A binder for this site on a Rieske domain-containing protein from Actinomycetes faces a mixed chemical problem. The surface is built mostly from strands, and its aromatic and aliphatic side chains lie among acidic and basic ones. Covering the nonpolar groups also draws water away from their charged neighbours, a cost that the binder has to repay.

Target sequence: MTTAARAAGRTRHEVCPVGELPPGHMRLFTTGRRRILVAAFPGGEYRAMSDYCPHHGASLSQGQLERMWQAGPDGRHMPDPDRWVVVCPFHNYEIDARTGCPVVKLGRSRAATYDVAVEAGTVVLYI

Starting minibinder, 63 residues: GLFYLFRQPIEEQVEYLRENGFEKEIAVAYQRWQEAKQNGNEEEAEYYKRIYRQIRFLKAFYQ

Co-folded model of the target and the binder:
């Protein structure tokens, strides 16, 4: 855990208990004017990014968290073993769930990312 | 070969579907979605459901 490094310049926000955000799920967290998507992955990993889709501003947390799929034999698609995407709910654009970068480049636009950790069974953001 | 539709510009997606048949590609996506559901493969089912919906959207606007 990196609580000491986070406290140096960031405010700690409790998002939810771990049990409320199981792997393969995501949820919206808001504080002030900020809208932040928090996503859970297998293995106890969490990532956070801006909820604002870089394409047209749709709410990414209203979309889907999926493994990134790719072409396989004979037109059967296969999940990428290492990559996850947030699928924008309106146009199906894929945003890398760890980096906030669109899979299909949209110029230099990307969703800002934020530090997230688990502390005593609670998912916490450092903004 | 088959491209991931949502990873190509809309024009390329439509060109592929016009050449290969909207109804054919809708039927394939639907079948794969249903098979994944029946096999309990929820991740795969959600994936092919999304492709199915995309092709139907494109058909409505571009066929």
């Amino acid at each position: 855990m990196t609580t000491a490094a986070r406290a140096a310049g960031r405010t700690r926000h409790e998002v939810c208990p771990v049990g409320e955000l199981p792997p393969g799920h995501m949820r919206l967290f808001t504080t002030g004017r900020r809208r932040i998507l928090v996503a859970a992955f297998p293995g106890g990993e969490y990532r956070a990014m801006s909820d604002y889709c870089p394409h047209h501003g749709a709410s990414l947390s209203q979309g889907q968290l999926e493994r990134m799929w790719q072409a396989g034999p004979d037109g059967r698609h296969m999940p990428d073993p290492d990559r996850w995407v947030v699928v924008c709910p309106f146009h199906n654009y894929e945003i890398d769930a760890r980096t906030g970068c669109p899979v299909v480049k949209l110029g230099r636009s990307r969703a800002a990312t934020y530090d997230v950790a688990v502390e005593a069974g609670t998912v916490v953001l450092y903004i | 070969g088959l491209f991931y539709l949502f990873r190509q510009p809309i024009e390329e997606q439509v060109e592929y579907l016009r050449e290969n048949g909207f109804e054919k590609e809708i039927a394939v996506a639907y079948q794969r979605w249903q098979e994944a559901k029946q096999n309990g493969n929820e991740e795969e089912a959600e994936y092919y459901k999304r492709i199915y919906r995309q092709i139907r959207f494109l058909k409505a606007f571009y066929q």

All structures here, and all verdicts on whether binding rises, falls or holds, are computed rather than measured. The starting design meets the target through an N-terminal loop and helices 2 and 3. Each mutant is made from the best design so far and compared with it.

## Mutant 1: positions 4, 7 and 54

Once Y4->N, R7->K and Q54->R are made, the binder is predicted to grip the target more loosely than the starting design does. In the original loop, Y4 lies against target W69, Q70 and A71 and hydrogen-bonds to the A71 backbone. Binder R7 touches target M68 and V104, hydrogen-bonds to the W69 backbone and forms a salt bridge with E94. On helix 3, Q54 hydrogen-bonds to target N92.

The mutant cannot be placed reliably. Losing the ring or arginine's branched hydrogen-bonding group could be costly, but no swap can be singled out, and none is kept.

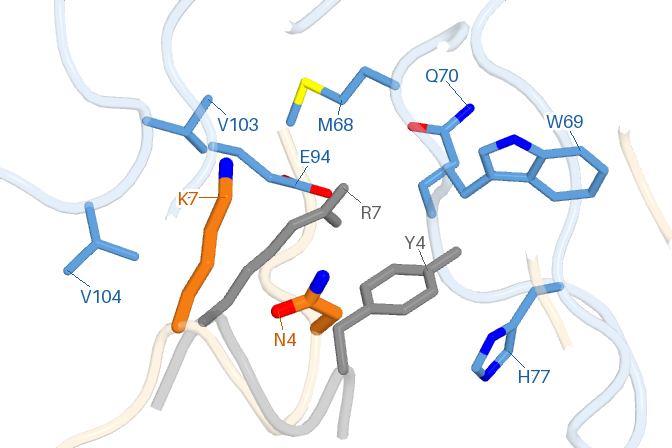
R7->K and Y4->N are overlaid on the earlier pose near target M68, W69, Q70 and E94, with old side chains gray, new ones orange and target residues blue. Here and below, any dashes link polar atoms that lie close in one sampled model; a bond that most other predictions lack is treated as absent in the text.

## Mutant 2: positions 46 and 48

For predicted binding, E46->D with Y48->K is harmful. Both sit on helix 3, where E46 only grazes target Q64 and Y48 hydrogen-bonds to the backbone of target H77. The new contacts are uncertain. Replacing tyrosine's rigidly held hydroxyl with a flexible, charged amine seems the likelier cause, though the two effects are not separated. The starting design stays.

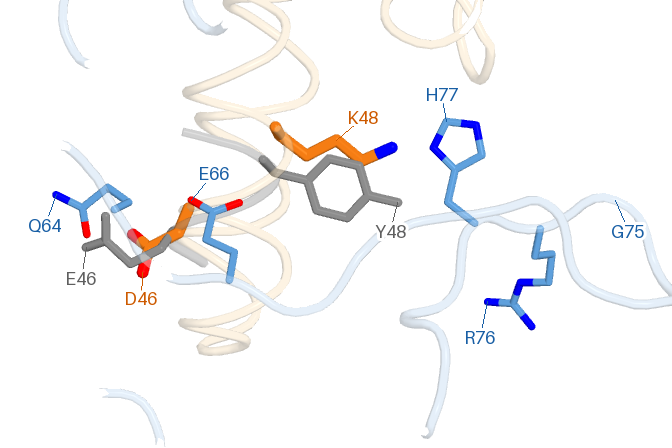
Y48->K and E46->D are shown with target Q64, E66, R76 and H77.

## Mutant 3: positions 2, 4 and 47

With L2->K, Y4->F and Y47->A installed, the design is expected to prove an inferior binder. Loop residue L2 merely brushes target H77, and phenylalanine preserves the ring at binder position 4 while removing its hydroxyl. Y47 on helix 3 rests against target W69 and H77 and hydrogen-bonds to the latter, roles that alanine is ill equipped to fill. That loss is a plausible contributor, but no dependable model of the complex emerges. The swaps are discarded.

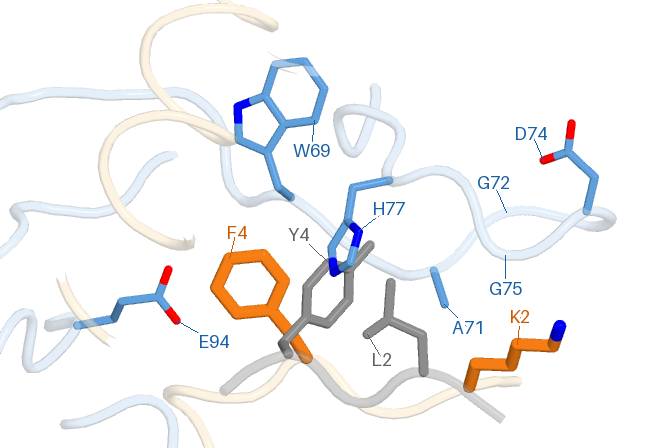
Y4->F and L2->K are shown with target W69, A71, D74 and H77.

## Mutant 4: position 32

The binder is changed by R32->Y, and what follows is a predicted enhancement of binding. On helix 2, R32 hydrogen-bonds to the backbone of target G75 but brings its positive charge close to target R76. Tyrosine instead lies against R76 and makes a backbone hydrogen bond with it. Exchanging repulsion for packing probably explains the gain, which comes even though binder Y4 loses its packing against target A71. Y32 is carried forward.

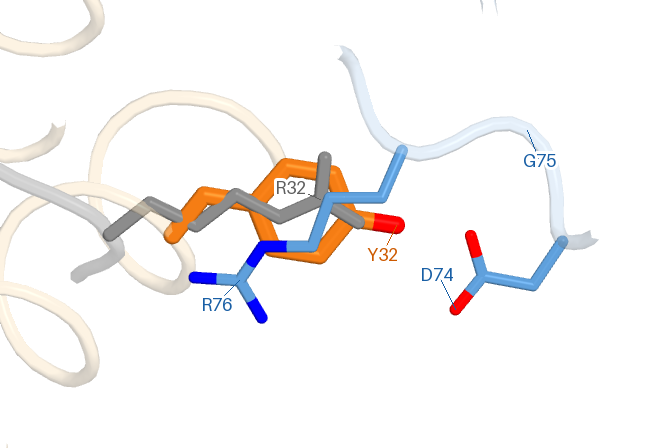
R32->Y is shown with target D74, G75 and R76.

## Mutant 5: position 47

The computed call for Y47->M is that binding is sharply down. Methionine is hydrophobic, but it has neither the flat ring that tyrosine sets against target W69 and H77 nor the hydroxyl that bonds to H77. The mutant has no trustworthy pose, and its result suggests that nonpolar bulk alone is insufficient here. Y47 stays.

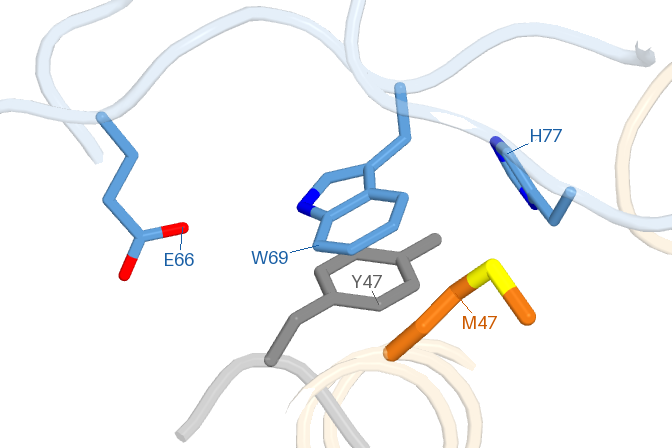
Y47->M is shown with target E66, W69 and H77.

## Mutant 6: positions 46 and 54

Once E46->R and Q54->Y are made, the binder is expected to grip more tightly than the best design so far. Position 46 has no persistent target contact before or after. Further along helix 3, position 54 gives up a hydrogen bond to target N92 and lays a ring against H91 and N92. The broader packing is a reasonable explanation, although the charge reversal at 46 may also contribute. Both swaps are kept.

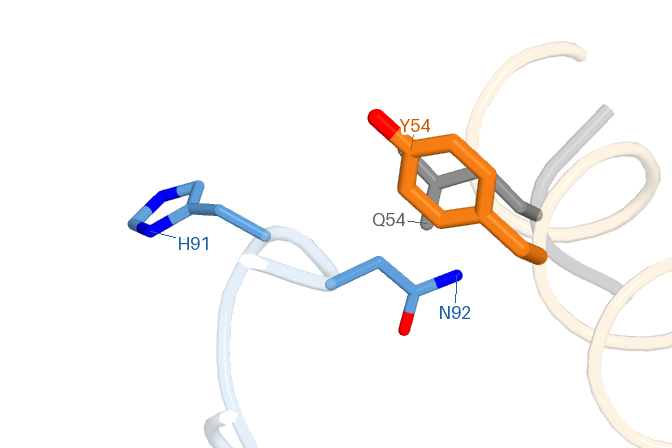
Q54->Y is shown with target H91 and N92.

## Mutant 7: position 43

For modelled binding, E43->T is very harmful. E43 on helix 3 forms a salt bridge with target R67 and leans on W69. Threonine retains the W69 contact, but it is short and neutral, and the salt bridge disappears. That charge pair appears to matter greatly, since a new contact between binder R7 and target V103 does not compensate. E43 is retained.

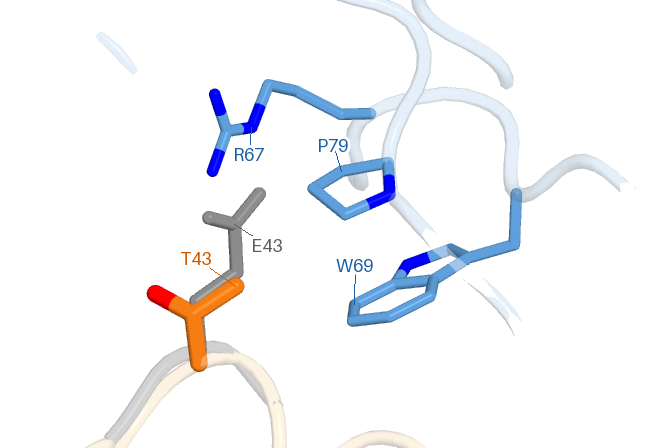
E43->T is shown with target R67, W69 and P79.

## Mutant 8: positions 35 and 50

With E35->N and R50->I installed, the design is predicted to be a far inferior binder. In the best design so far, E35 on helix 2 pairs with target R76, while R50 on helix 3 pairs with target E66 and lies against it and V87. Both replacements are neutral, so neither salt bridge can survive. The mutant's placement is unresolved, as is each swap's share of the loss, and both are dropped.

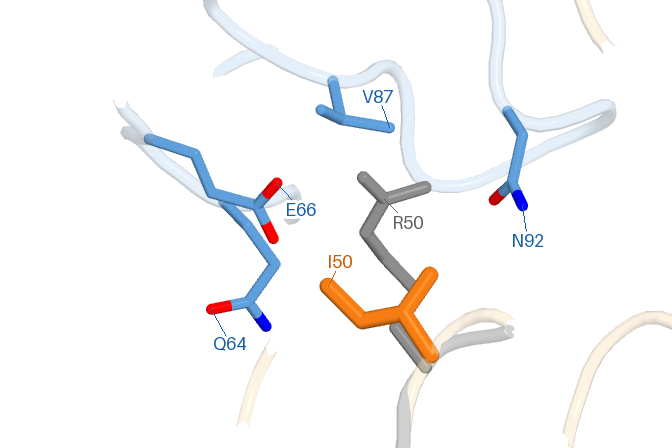
R50->I is overlaid on the earlier pose beside target Q64, E66, V87 and N92.

## Mutant 9: position 32

The binder is changed by Y32->I, with no net effect on predicted binding. Isoleucine still touches target R76 but lacks the backbone hydrogen bond, while binder F6 gains contact with target N92. An uncharged side chain that packs against R76 may therefore suffice, aromatic or not. The best design so far keeps Y32.

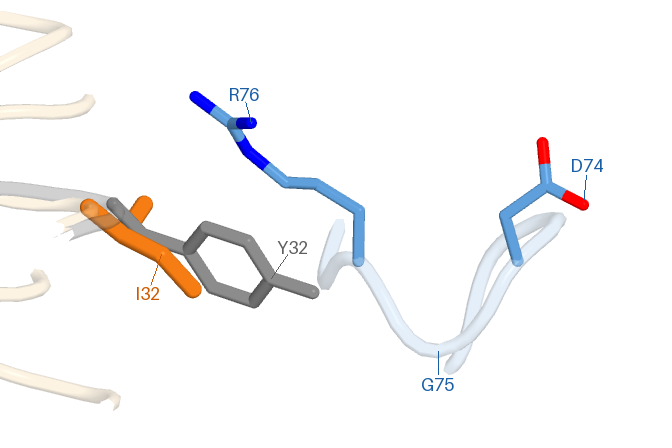
Y32->I is shown with target D74, G75 and R76.

## Mutant 10: positions 35 and 48

The call for E35->Q with Y48->I is that predicted binding is steeply down. Glutamine matches glutamate's size but lacks the charge that pairs with target R76. Isoleucine cannot reproduce binder Y48's hydrogen bond to the backbone of target H77, and it has no ring to lay against that residue. Either loss could matter, and no reliable structure distinguishes them. Neither swap is adopted.

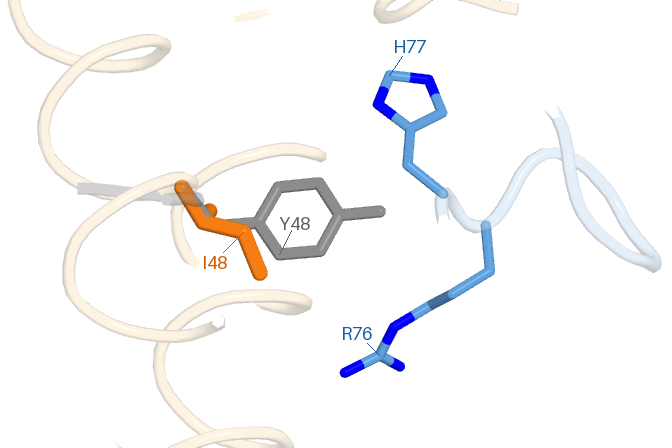
Y48->I is overlaid on the earlier pose beside target R76 and H77.

## Mutant 11: position 3

Once F3->D is made, the binder is predicted to hold the target far more loosely. Loop residue F3 nestles against target W69, Q70, A71 and H77 and shares a backbone hydrogen bond with H77. Where aspartate would sit is unclear. A short carboxylate is costly to remove from water, so the penalty may reflect what is introduced as well as what is lost. The swap is rejected.

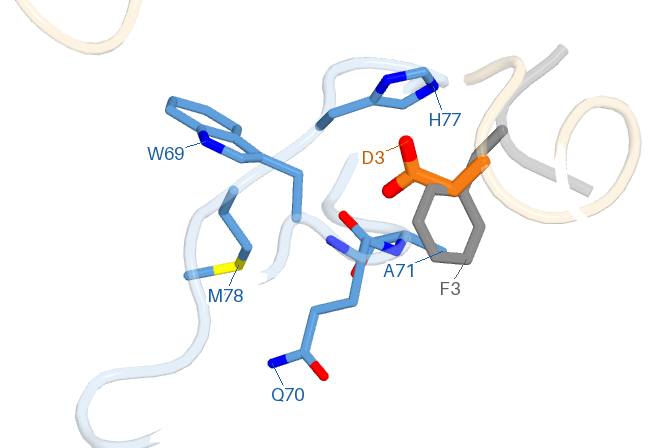
F3->D is overlaid on the earlier pose beside target W69, Q70, A71 and H77.

## Mutant 12: positions 32, 43 and 50

For computed binding, the combination of Y32->N, E43->N and R50->Q is severely harmful. Neutral amides replace the ring that covers target R76 and the charges that pair with target R67 and E66. Amides can hydrogen-bond but cannot form salt bridges, which plausibly accounts for part of the decline. No convincing complex is obtained, and the swaps are set aside.

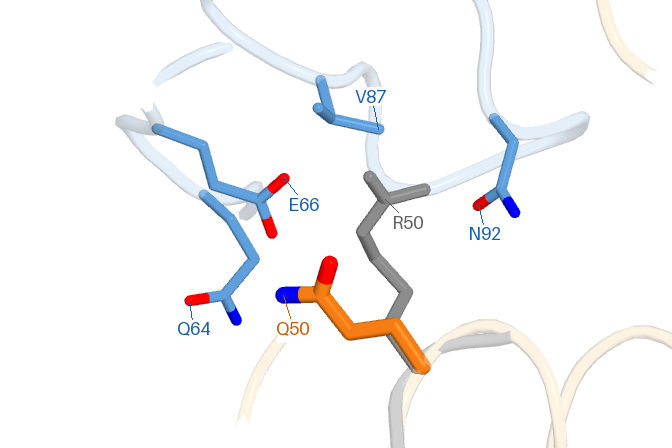
R50->Q is overlaid on the earlier pose beside target Q64, E66, V87 and N92.

## Mutant 13: position 50

With R50->W installed, the design is expected to prove a much poorer binder. Arginine offers both a flexible chain to lie along target V87 and a positive tip for E66. Tryptophan, whose contacts cannot be assigned, offers ample surface but no charge, and its rigid rings may fit badly. R50 remains.

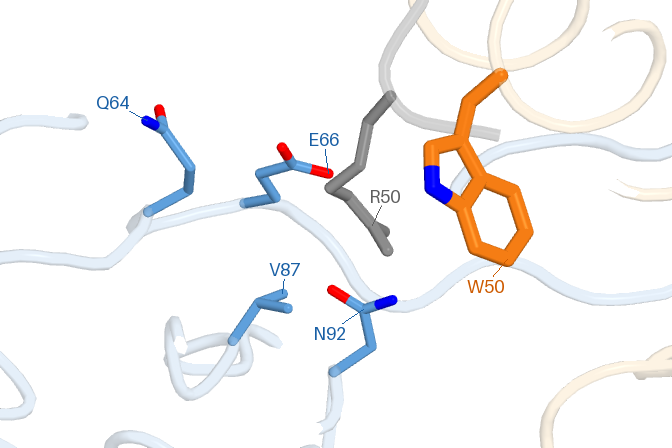
R50->W is shown with target Q64, E66, V87 and N92.

## Mutant 14: positions 32 and 43

The binder is changed by Y32->Q and E43->Y, and a large predicted impairment follows. Glutamine presents less nonpolar surface to target R76, and tyrosine cannot replace glutamate's salt bridge with target R67. The binding geometry is uncertain, but the result agrees with the other mutants lacking an acid at position 43. Neither swap is carried forward.

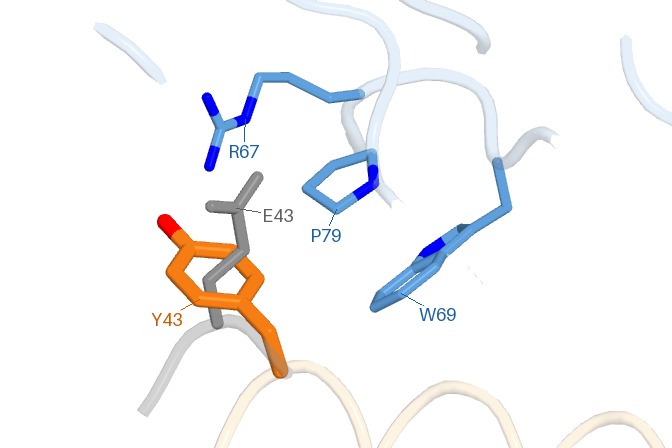
E43->Y is shown with target R67, W69 and P79.

## Mutant 15: position 47

The modelled call for Y47->I is that binding is far down. Branched isoleucine lacks the aromatic face that meets target W69 and H77 and the hydroxyl that bonds to H77, and the mutant settles into no clear pose. As with methionine, hydrophobicity seems insufficient, although neither swap separates the ring's value from the hydroxyl's. Y47 is kept.

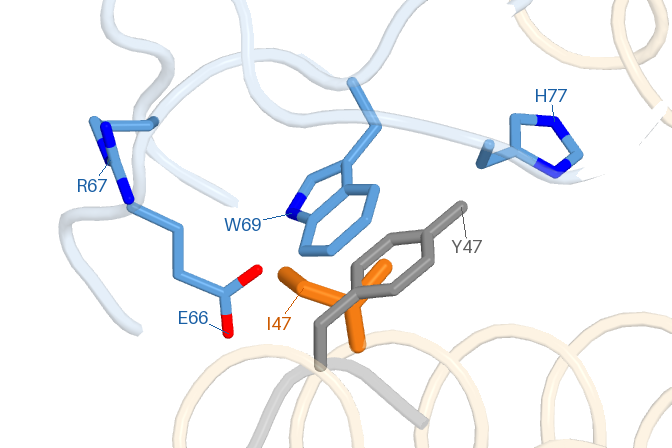
Y47->I is shown with target E66, R67, W69 and H77.

## Mutant 16: positions 3, 34 and 56

Once F3->R, Q34->E and R56->K are made, the binder is predicted to grip far more tightly than the best design so far. R3 only skims target A71, giving up phenylalanine's broad packing, while binder Y4 gains contact with target Q70 and H77. Positions 34 on helix 2 and 56 on helix 3 make no lasting target contact in either form.

The loop may settle more favorably around Y4, but the contacts do not readily explain so large a gain, and no single swap can take the credit. All three are kept.

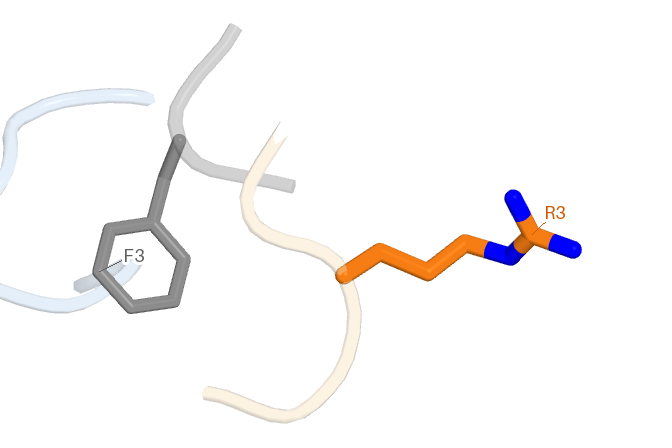
F3->R is shown with the old binder overlaid on the new pose, with no target residue near enough to be drawn.

## What the predictions favor

Mutant 16 is the best design overall, with a confidently modelled interface and far better predicted binding than the start. It carries F3->R, R32->Y, Q34->E, E46->R, Q54->Y and R56->K.

Final sequence: GLRYLFRQPIEEQVEYLRENGFEKEIAVAYQYWEEAKQNGNEEEARYYKRIYRYIKFLKAFYQ

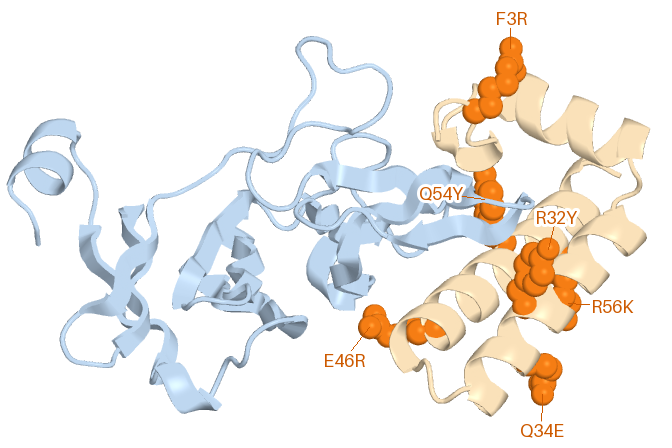
The whole final complex is shown with the target pale blue, the binder pale orange and side chains that differ from the start as orange spheres.

The predictions favor aromatic packing around target W69 and H77, bordered by complementary charges. Single swaps give the clearest support for three residues on binder helix 3: tyrosine at 47 against W69 and H77, glutamate at 43 opposite R67, and arginine at 50 opposite E66. At binder position 32, an uncharged side chain that packs against target R76 is preferred, with tyrosine and isoleucine about equal.

Combined swaps give less direct support for binder Y4 and Y48 around target H77, binder Y54 against target H91 and N92, and binder R7 and E35 paired with target E94 and R76 respectively. Binder F6, E44 and F57 also contact the target in the final model but are untested.

The predictions disfavor neutralizing binder position 43 or 50, replacing Y47 with a nonaromatic hydrophobe, and placing a positive charge beside target R76. At binder position 3 they disfavor aspartate, yet the ring is dispensable in the final combination, so extensive contact alone does not show that a residue is needed.